Researcher: The target is bacterial phosphoribosyl-AMP cyclohydrolase.

Target sequence: MIQLDFAKSKDGLLPAIVQDYLSGDVLMLAYINQESWEKTLQTGKAHFWSRSRHMLWLKGETSGHVQLIREVLVDCDQDTVVFKVDQLGGAACHKGYGSCFYRRVTDDSLTIIGEKVFDPSAVYGKK

Starting nanobody: QVQLVESGGGLVQPGRSLRLSCAASGYTVSEYASAWYRQAPGKQRELVASILVGDITNYADSVKGRFTISRDNGKNTVYLQMNSLKPEDTAVYYCNLFGGDYWGQGTQVTVSS

The two are predicted to dock like this:
Amino acid sequence: MIQLDFAKSKDGLLPAIVQDYLSGDVLMLAYINQESWEKTLQTGKAHFWSRSRHMLWLKGETSGHVQLIREVLVDCDQDTVVFKVDQLGGAACHKGYGSCFYRRVTDDSLTIIGEKVFDPSAVYGKK
Amino acid sequence: QVQLVESGGGLVQPGRSLRLSCAASGYTVSEYASAWYRQAPGKQRELVASILVGDITNYADSVKGRFTISRDNGKNTVYLQMNSLKPEDTAVYYCNLFGGDYWGQGTQVTVSS
């Protein structure tokens, strides 16, 4: 298993960029520690560390919309990774968009540039 | 539709070798991650080896140095070369599209005198 430089970060966390394998779209950014890194490589599903919940986080565990790992890139310092994935369900964002980066910055506003692929209240809020 | 067919299992003596094959259809093995799992009677299914796009491999500690996962993109097939087999390697071996729910039917490997 290739080792990442977790000691470089004060909290033992490194950024992981998630990119759609086929389209090349950046879907989200989250953080990993040694445990979530190992679990990702051991399961083929993207795992992260939730700073707010202090726990391992399997992306899509509740919805079934996991991110299947196809390829992993590591930066020159081994302290940042890219997970190239198949995003099951088509939406990486809990707001229902394909990417968490669905808003463009313009002068004094944010303009929605993505499409919703599901209704969040149908998946998370009512049930 | 995705199909995975394992073959190459059998009865072998300790210390011998087997090569398992997983013929895949419905997807291109060069563009996806693949894995071999095994399940002994009364035990949970466990990861043996995985291979990602770019040929990055990972192995269970119990098989490191003895087993090798590989693929032949021309045959759309994933292999598990198993050397220095031990009785504790006895299990049904399954091919899997890594992380997904697509599994083969399994092939039995029995290592016994």
């Amino acid at each position: 298993m290739i080792q990442l430089d977790f000691a470089k970060s004060k909290d033992g966390l490194l950024p992981a960029i998630v990119q759609d394998y086929l389209s090349g779209d950046v879907l989200m950014l989250a953080y990993i520690n040694q445990e979530s890194w190992e679990k990702t490589l051991q399961t083929g599903k993207a795992h992260f560390w939730s700073r707010s919940r202090h726990m391992l986080w399997l992306k899509g565990e509740t919805s079934g919309h996991v991110q299947l790992i196809r390829e992993v890139l590591v930066d020159c310092d081994q302290d940042t990774v890219v997970f190239k994935v198949d995003q099951l369900g088509g939406a990486a964002c809990h707001k229902g968009y394909g990417s968490c980066f669905y808003r463009r910055v313009t002068d004094d506003s944010l303009t929605i540039i993505g499409e919703k692929v599901f209704d969040p209240s149908a998946v998370y809020g009512k049930k | 539709q995705v199909q995975l067919v394992e073959s190459g299992g059998g009865l072998v003596q300790p210390g011998r070798s087997l090569r398992l094959s997983c013929a895949a259809s419905g997807y291109t093995v060069s563009e996806y991650a693949s894995a071999w799992y095994r399940q002994a009677p009364g035990k949970q299914r466990e990861l043996v080896a995985s291979i990602l796009v770019g040929d990055i491999t990972n192995y269970a500690d119990s098989v490191k140095g003895r087993f090798t996962i590989s693929r032949d993109n021309g045959k759309n097939t994933v292999y598990l070369q198993m050397n220095s087999l031990k009785p504790e390697d006895t299990a049904v071996y399954y091919c899997n599209l890594f992380g997904g729910d697509y599994w083969g039917q399994g092939t039995q490997v029995t290592v016994s005198s």

Modeller: Every structure and outcome here is a computed prediction rather than a laboratory measurement.

Researcher: Numbering each chain sequentially, what is the verdict on the nanobody mutant T28->A/D55->N/G100->E?

Modeller: Predicted to be strongly detrimental. Binder T28 and D55 have no lasting target contacts, while G100 in CDR3 grazes target L68. Glutamate would bring a charge near that hydrophobic residue, but the mutant cannot be placed reliably, and no single swap can be blamed.

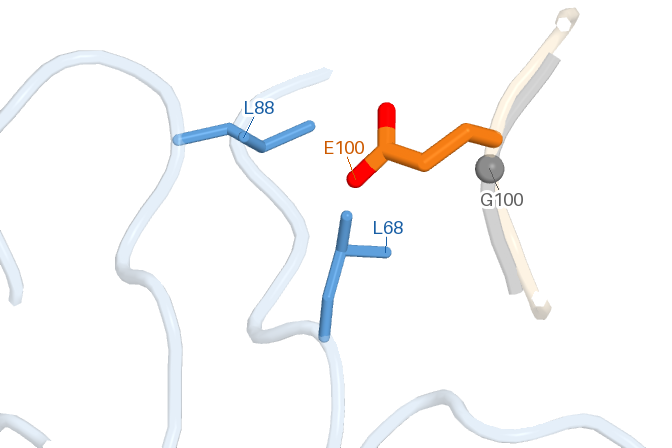
G100->E on the baseline's pose near target L68 and L88, with the old side chain gray, the new one orange and target residues blue. Each close-up shows one of several predicted models, with close polar atoms joined by dashes; some don't hold up in repeat predictions, and the text doesn't count them.

Researcher: Is I56->M likely to harm binding?

Modeller: No, a large gain is predicted. In CDR2, isoleucine only brushes target V72, whereas methionine packs against target W37, L41 and V72. Its longer, flexible side chain probably reaches hydrophobic surface that the branched one cannot. This mutant becomes the baseline.

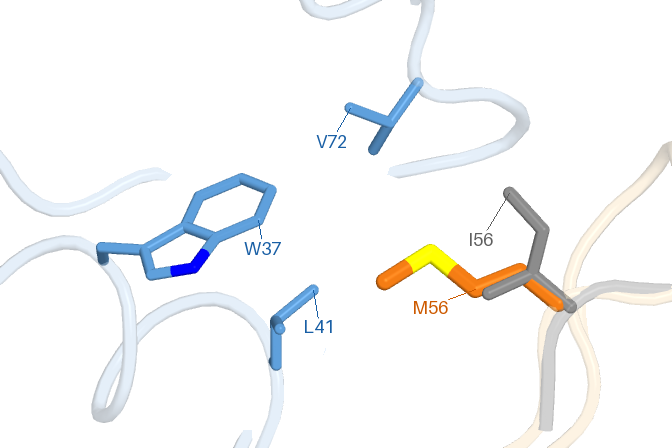
I56->M beside target W37, L41 and V72.

Researcher: Up, down or flat: how does Y32->W/S50->P/N58->Y affect binding?

Modeller: Up, in the prediction. In CDR1, W32 gives up tyrosine's hydrogen bond to target R70 but lies against both R70 and D86. In CDR2, P50 loses serine's faint touch on target L41, while Y58 keeps asparagine's hydrogen bond to the L41 backbone and adds packing against target M1 and L41.

The larger rings may outweigh the packing lost elsewhere, by binder L52 on target I69 and by binder M56 on target W37 and L41. Credit cannot be divided, and all three swaps join the baseline.

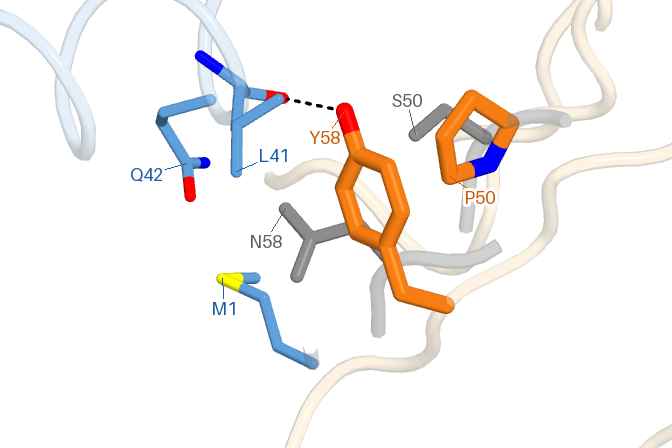
N58->Y and S50->P with target M1, L41 and Q42.

Researcher: Does G99->S compromise binding relative to that baseline?

Modeller: Yes, modelled binding is weaker. This CDR3 glycine skims target T43, G44, K45 and L68. Serine hydrogen-bonds to the T43 backbone and rests against K45, so contacts alone don't explain the loss. The loop may need glycine's backbone freedom, and the baseline keeps it.

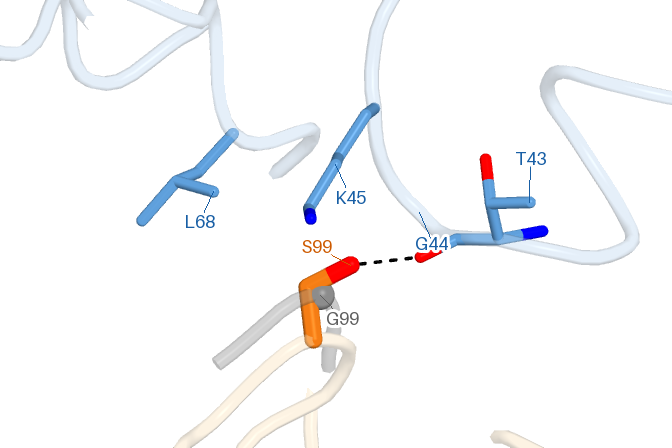
G99->S among target T43, G44, K45 and L68.

Researcher: Verdict on Y58->K/F98->H/G99->V?

Modeller: Highly detrimental in the model, with no dependable bound arrangement. The swaps remove the ring lying on target M1 and L41, make the ring against target Q42, T43 and G44 more polar, and replace the flexible glycine. Any of these could contribute.

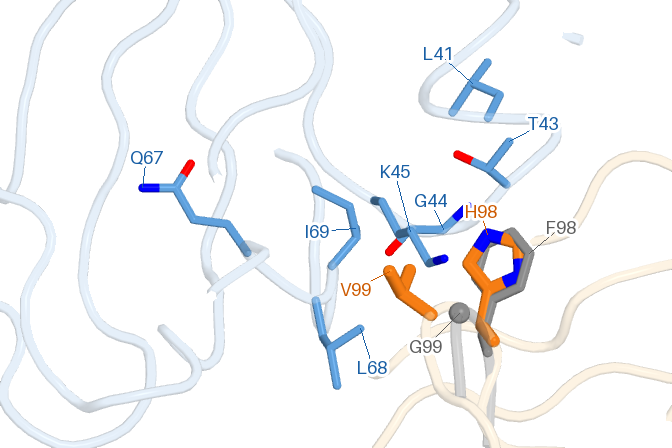
F98->H and G99->V on the baseline's pose near target T43, G44, K45 and L68.

Researcher: Is F98->L likely to be harmful?

Modeller: Yes, a large loss is expected. Phenylalanine covers target Q42, T43 and G44, where a helix runs into a loop. Leucine retains only G44, and binder Y58 also loses target M1. Hydrophobicity alone seems insufficient here without the broad, flat ring.

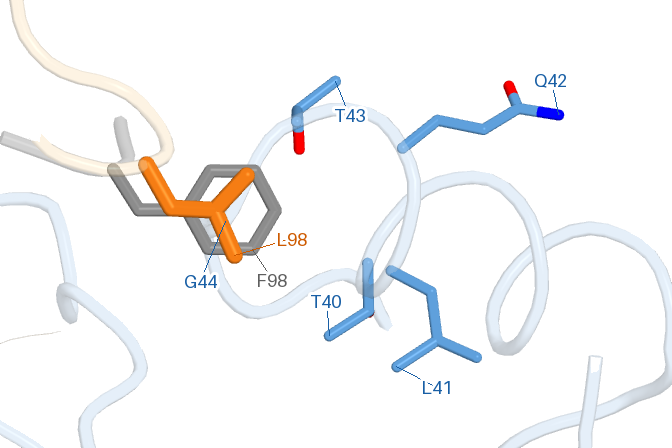
F98->L beside target Q42, T43 and G44.

Researcher: Up, down or flat for G99->R?

Modeller: Far down, as computed. Glycine's light contacts around target K45 and L68 give way to an uncertain placement. Arginine may crowd this spot, and its positive charge could repel that lysine.

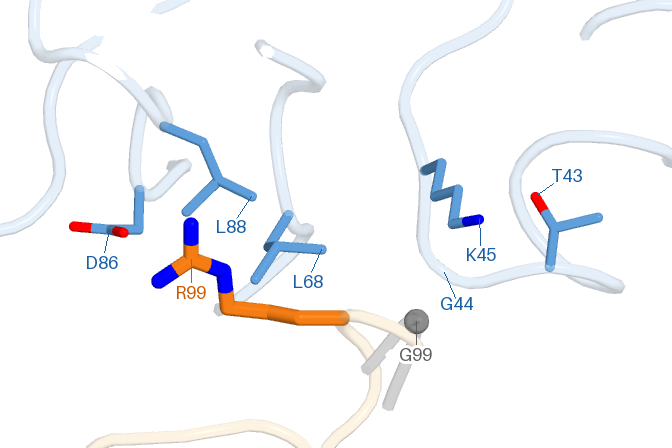
G99->R on the baseline's pose near target T43, K45 and L68.

Researcher: Does L52->W compromise binding?

Modeller: Yes, severely, according to the prediction. This CDR2 leucine only grazes target I69, R70 and V72, while tryptophan packs against target L41, I69 and R70. The added contact doesn't account for the drop, though such a bulky ring may fit awkwardly.

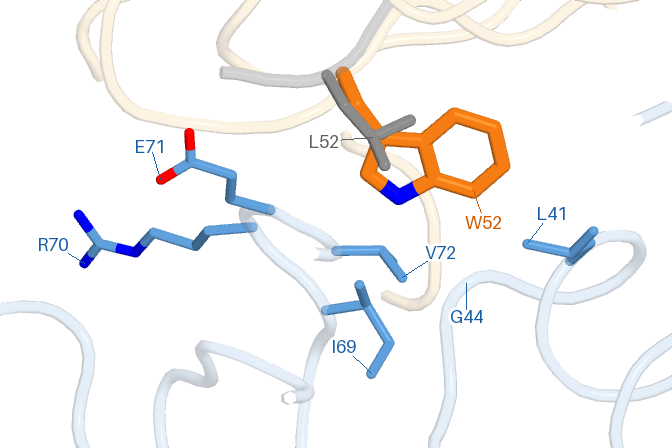
L52->W with target L41, I69, R70 and V72.

Researcher: Verdict on L52->P/Y58->M/G99->R?

Modeller: Expected to be very detrimental, and no trustworthy complex emerges. Proline could distort CDR2 beside the target strand, and methionine removes the tyrosine that hydrogen-bonds to target L41. The arginine swap is already damaging alone, so the others' share is unknown.

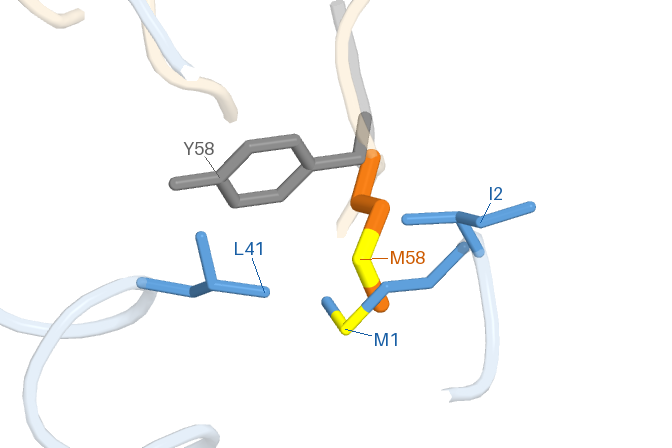
Y58->M on the baseline's pose near target M1, I2 and L41.

Researcher: Is E31->Y/V53->P/Y58->F likely to hurt binding?

Modeller: Yes, predicted binding falls sharply, leaving the new contacts uncertain. In the baseline, binder E31 hydrogen-bonds to target Y21, and binder V53 pairs backbone to backbone with target R70. Proline lacks an amide hydrogen and might disrupt that pairing. The mutant also loses E31's carboxylate and Y58's hydroxyl, so several causes are possible.

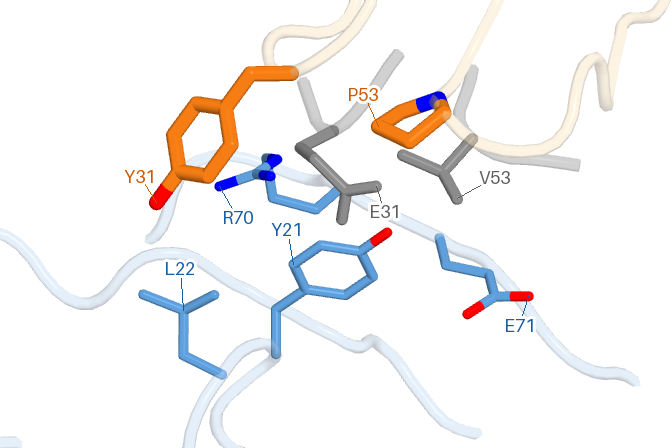
E31->Y and V53->P with target Y21, R70 and E71.

Researcher: Does binding go up, down or stay flat with V53->E/Y58->H/G99->S?

Modeller: Steeply down in the model, without a settled pose. Binder V53 lies against target Y21, R70 and E71, so glutamate there could be repelled by E71. However, histidine also changes the ring facing target L41, and the serine is unfavorable by itself.

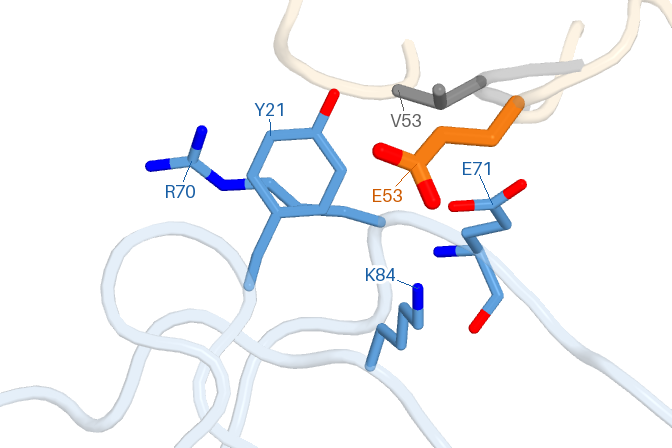
V53->E on the baseline's pose near target Y21, R70 and E71.

Researcher: Does L97->A compromise binding relative to the baseline?

Modeller: Yes, the computed loss is large. This CDR3 leucine makes only glancing contact with target L68, and alanine makes none that persists. So small a difference hardly explains the result, but leucine may support the loop's shape.

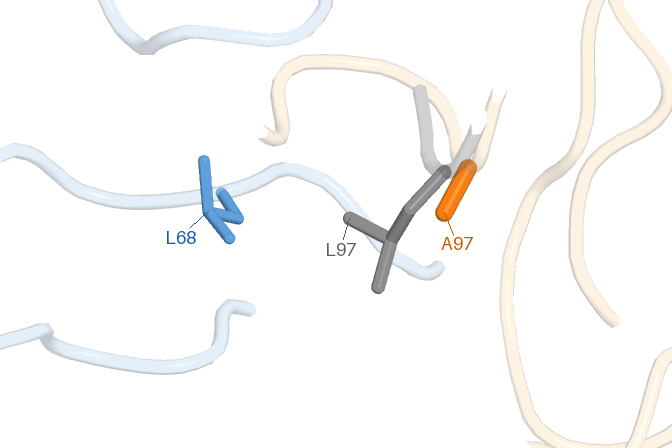
L97->A beside target L68.

Researcher: Verdict on G99->N?

Modeller: Strongly detrimental, by prediction. Where glycine skims the surface, asparagine hydrogen-bonds to the target G44 backbone and presses on target K45 and L68, while binder Y58 loses target M1. As with serine, local contacts may come at the expense of the overall fit.

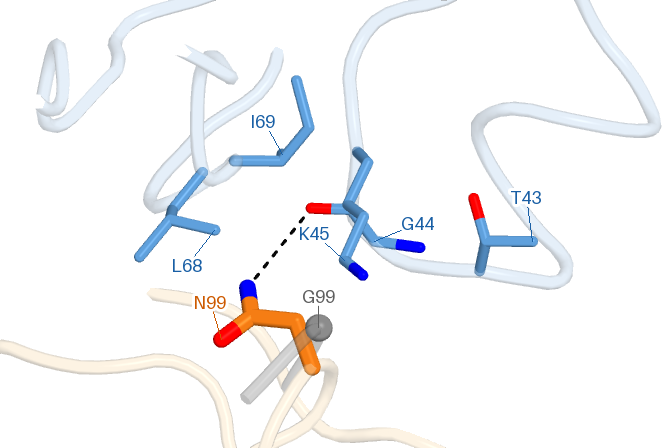
G99->N among target G44, K45 and L68.

Researcher: Is L52->K likely to be harmful?

Modeller: Yes, it is predicted to be very harmful, and the nanobody has no reliable placement. Leucine sits lightly by target I69, R70 and V72. Lysine would put a positive charge among hydrophobic side chains and an arginine, plausibly a poor match.

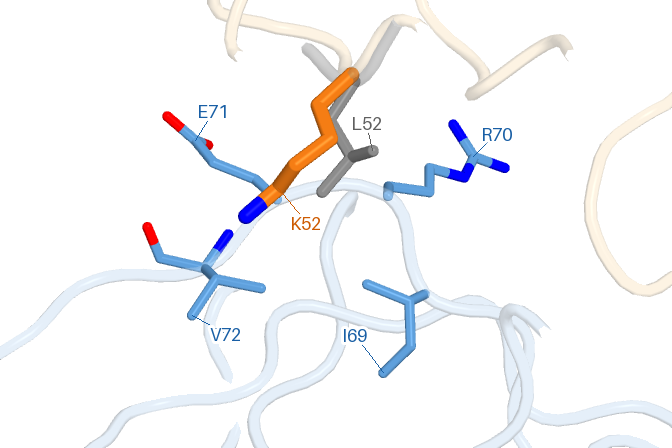
L52->K on the baseline's pose near target I69, R70 and V72.

Researcher: Up, down or flat for E31->F?

Modeller: Far down, as modelled. Glutamate packs against and hydrogen-bonds to target Y21, and also makes a backbone hydrogen bond with target R70. Phenylalanine's contacts are unresolved, but its side chain cannot supply the bond to Y21, which may be the cost.

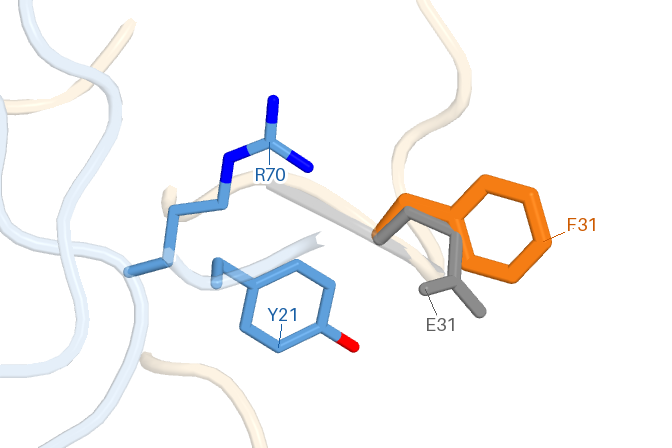
E31->F on the baseline's pose near target Y21 and R70.

Researcher: Does V53->W compromise binding?

Modeller: Yes, expected binding is much weaker, with no convincing pose. Valine nestles against target Y21, R70 and E71. Tryptophan is probably too large to let the binder backbone approach R70 for their hydrogen bond.

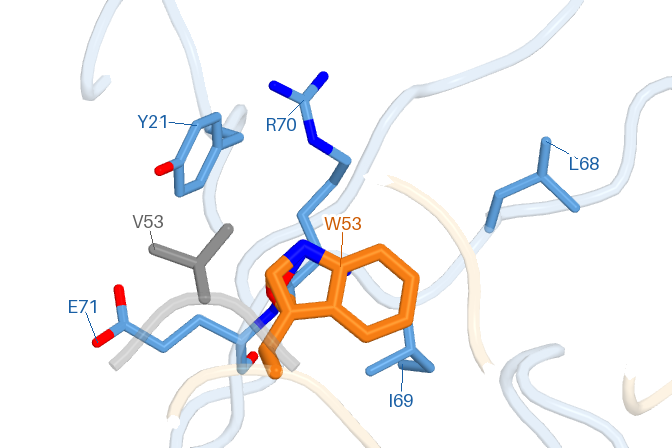
V53->W with target Y21, R70 and E71.

Researcher: Verdict on W32->L?

Modeller: Very detrimental in the prediction. Tryptophan spans target R70 and D86, while leucine's position cannot be established. An aromatic face can interact favorably with arginine's charged group, which may be why tyrosine and tryptophan both serve here.

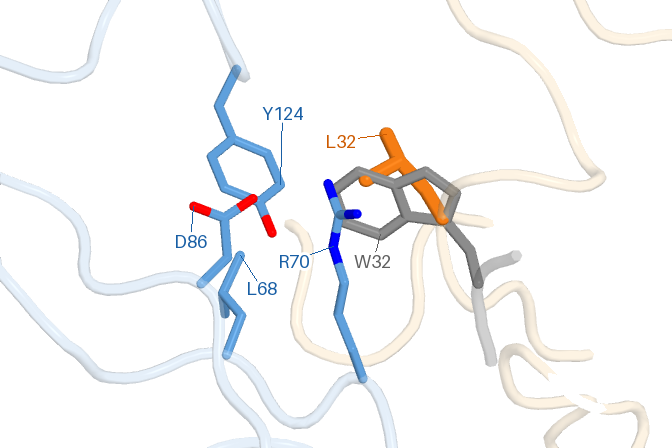
W32->L beside target R70 and D86.

Researcher: Is L52->I/Y58->F/F98->N likely to harm binding?

Modeller: Yes, a large drop is computed, and the bound geometry is uncertain. Asparagine removes the ring over target Q42, T43 and G44, a plausible cause given F98->L. Altered branching near target I69 and the missing hydroxyl near target L41 could also matter.

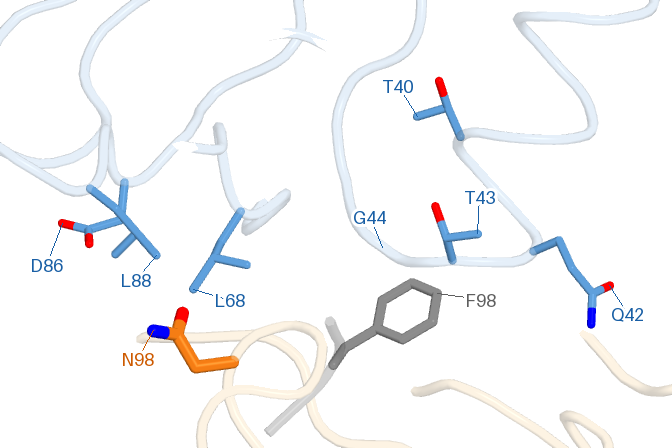
F98->N on the baseline's pose near target Q42, T43 and G44.

Researcher: Which design comes out best overall?

Modeller: The baseline carrying Y32->W/S50->P/I56->M/N58->Y. It has a confidently modelled interface and is predicted to bind far better than the starting nanobody.

Final sequence: QVQLVESGGGLVQPGRSLRLSCAASGYTVSEWASAWYRQAPGKQRELVAPILVGDMTYYADSVKGRFTISRDNGKNTVYLQMNSLKPEDTAVYYCNLFGGDYWGQGTQVTVSS

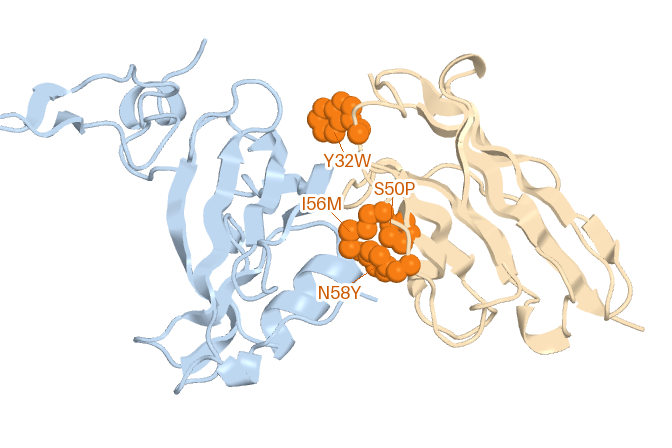
The whole final complex, with the target pale blue, the binder pale orange and side chains that differ from the start as orange spheres.

Researcher: What does this target want from a binder?

Modeller: The predictions favor covering two neighboring patches. Around target Y21 and the strand containing R70, they favor hydrogen-bonding glutamate at binder position 31, an aromatic ring at 32, and compact valine at 53, where the backbones pair.

Around the end of the target helix, from L41 to G44, they favor binder Y58 and F98, with framework L47 against target Q42. Flexible, hydrophobic methionine at binder position 56, resting on target V72, gives the only gain traceable to a single swap.

They also favor keeping binder L52, L97 and G99 despite their light contacts. The changes they disfavor include bulk or positive charge at 52, a large ring at 53, phenylalanine at 31, leucine in place of the rings at 32 or 98, trimming 97, and adding a side chain at 99, even one that makes new contacts.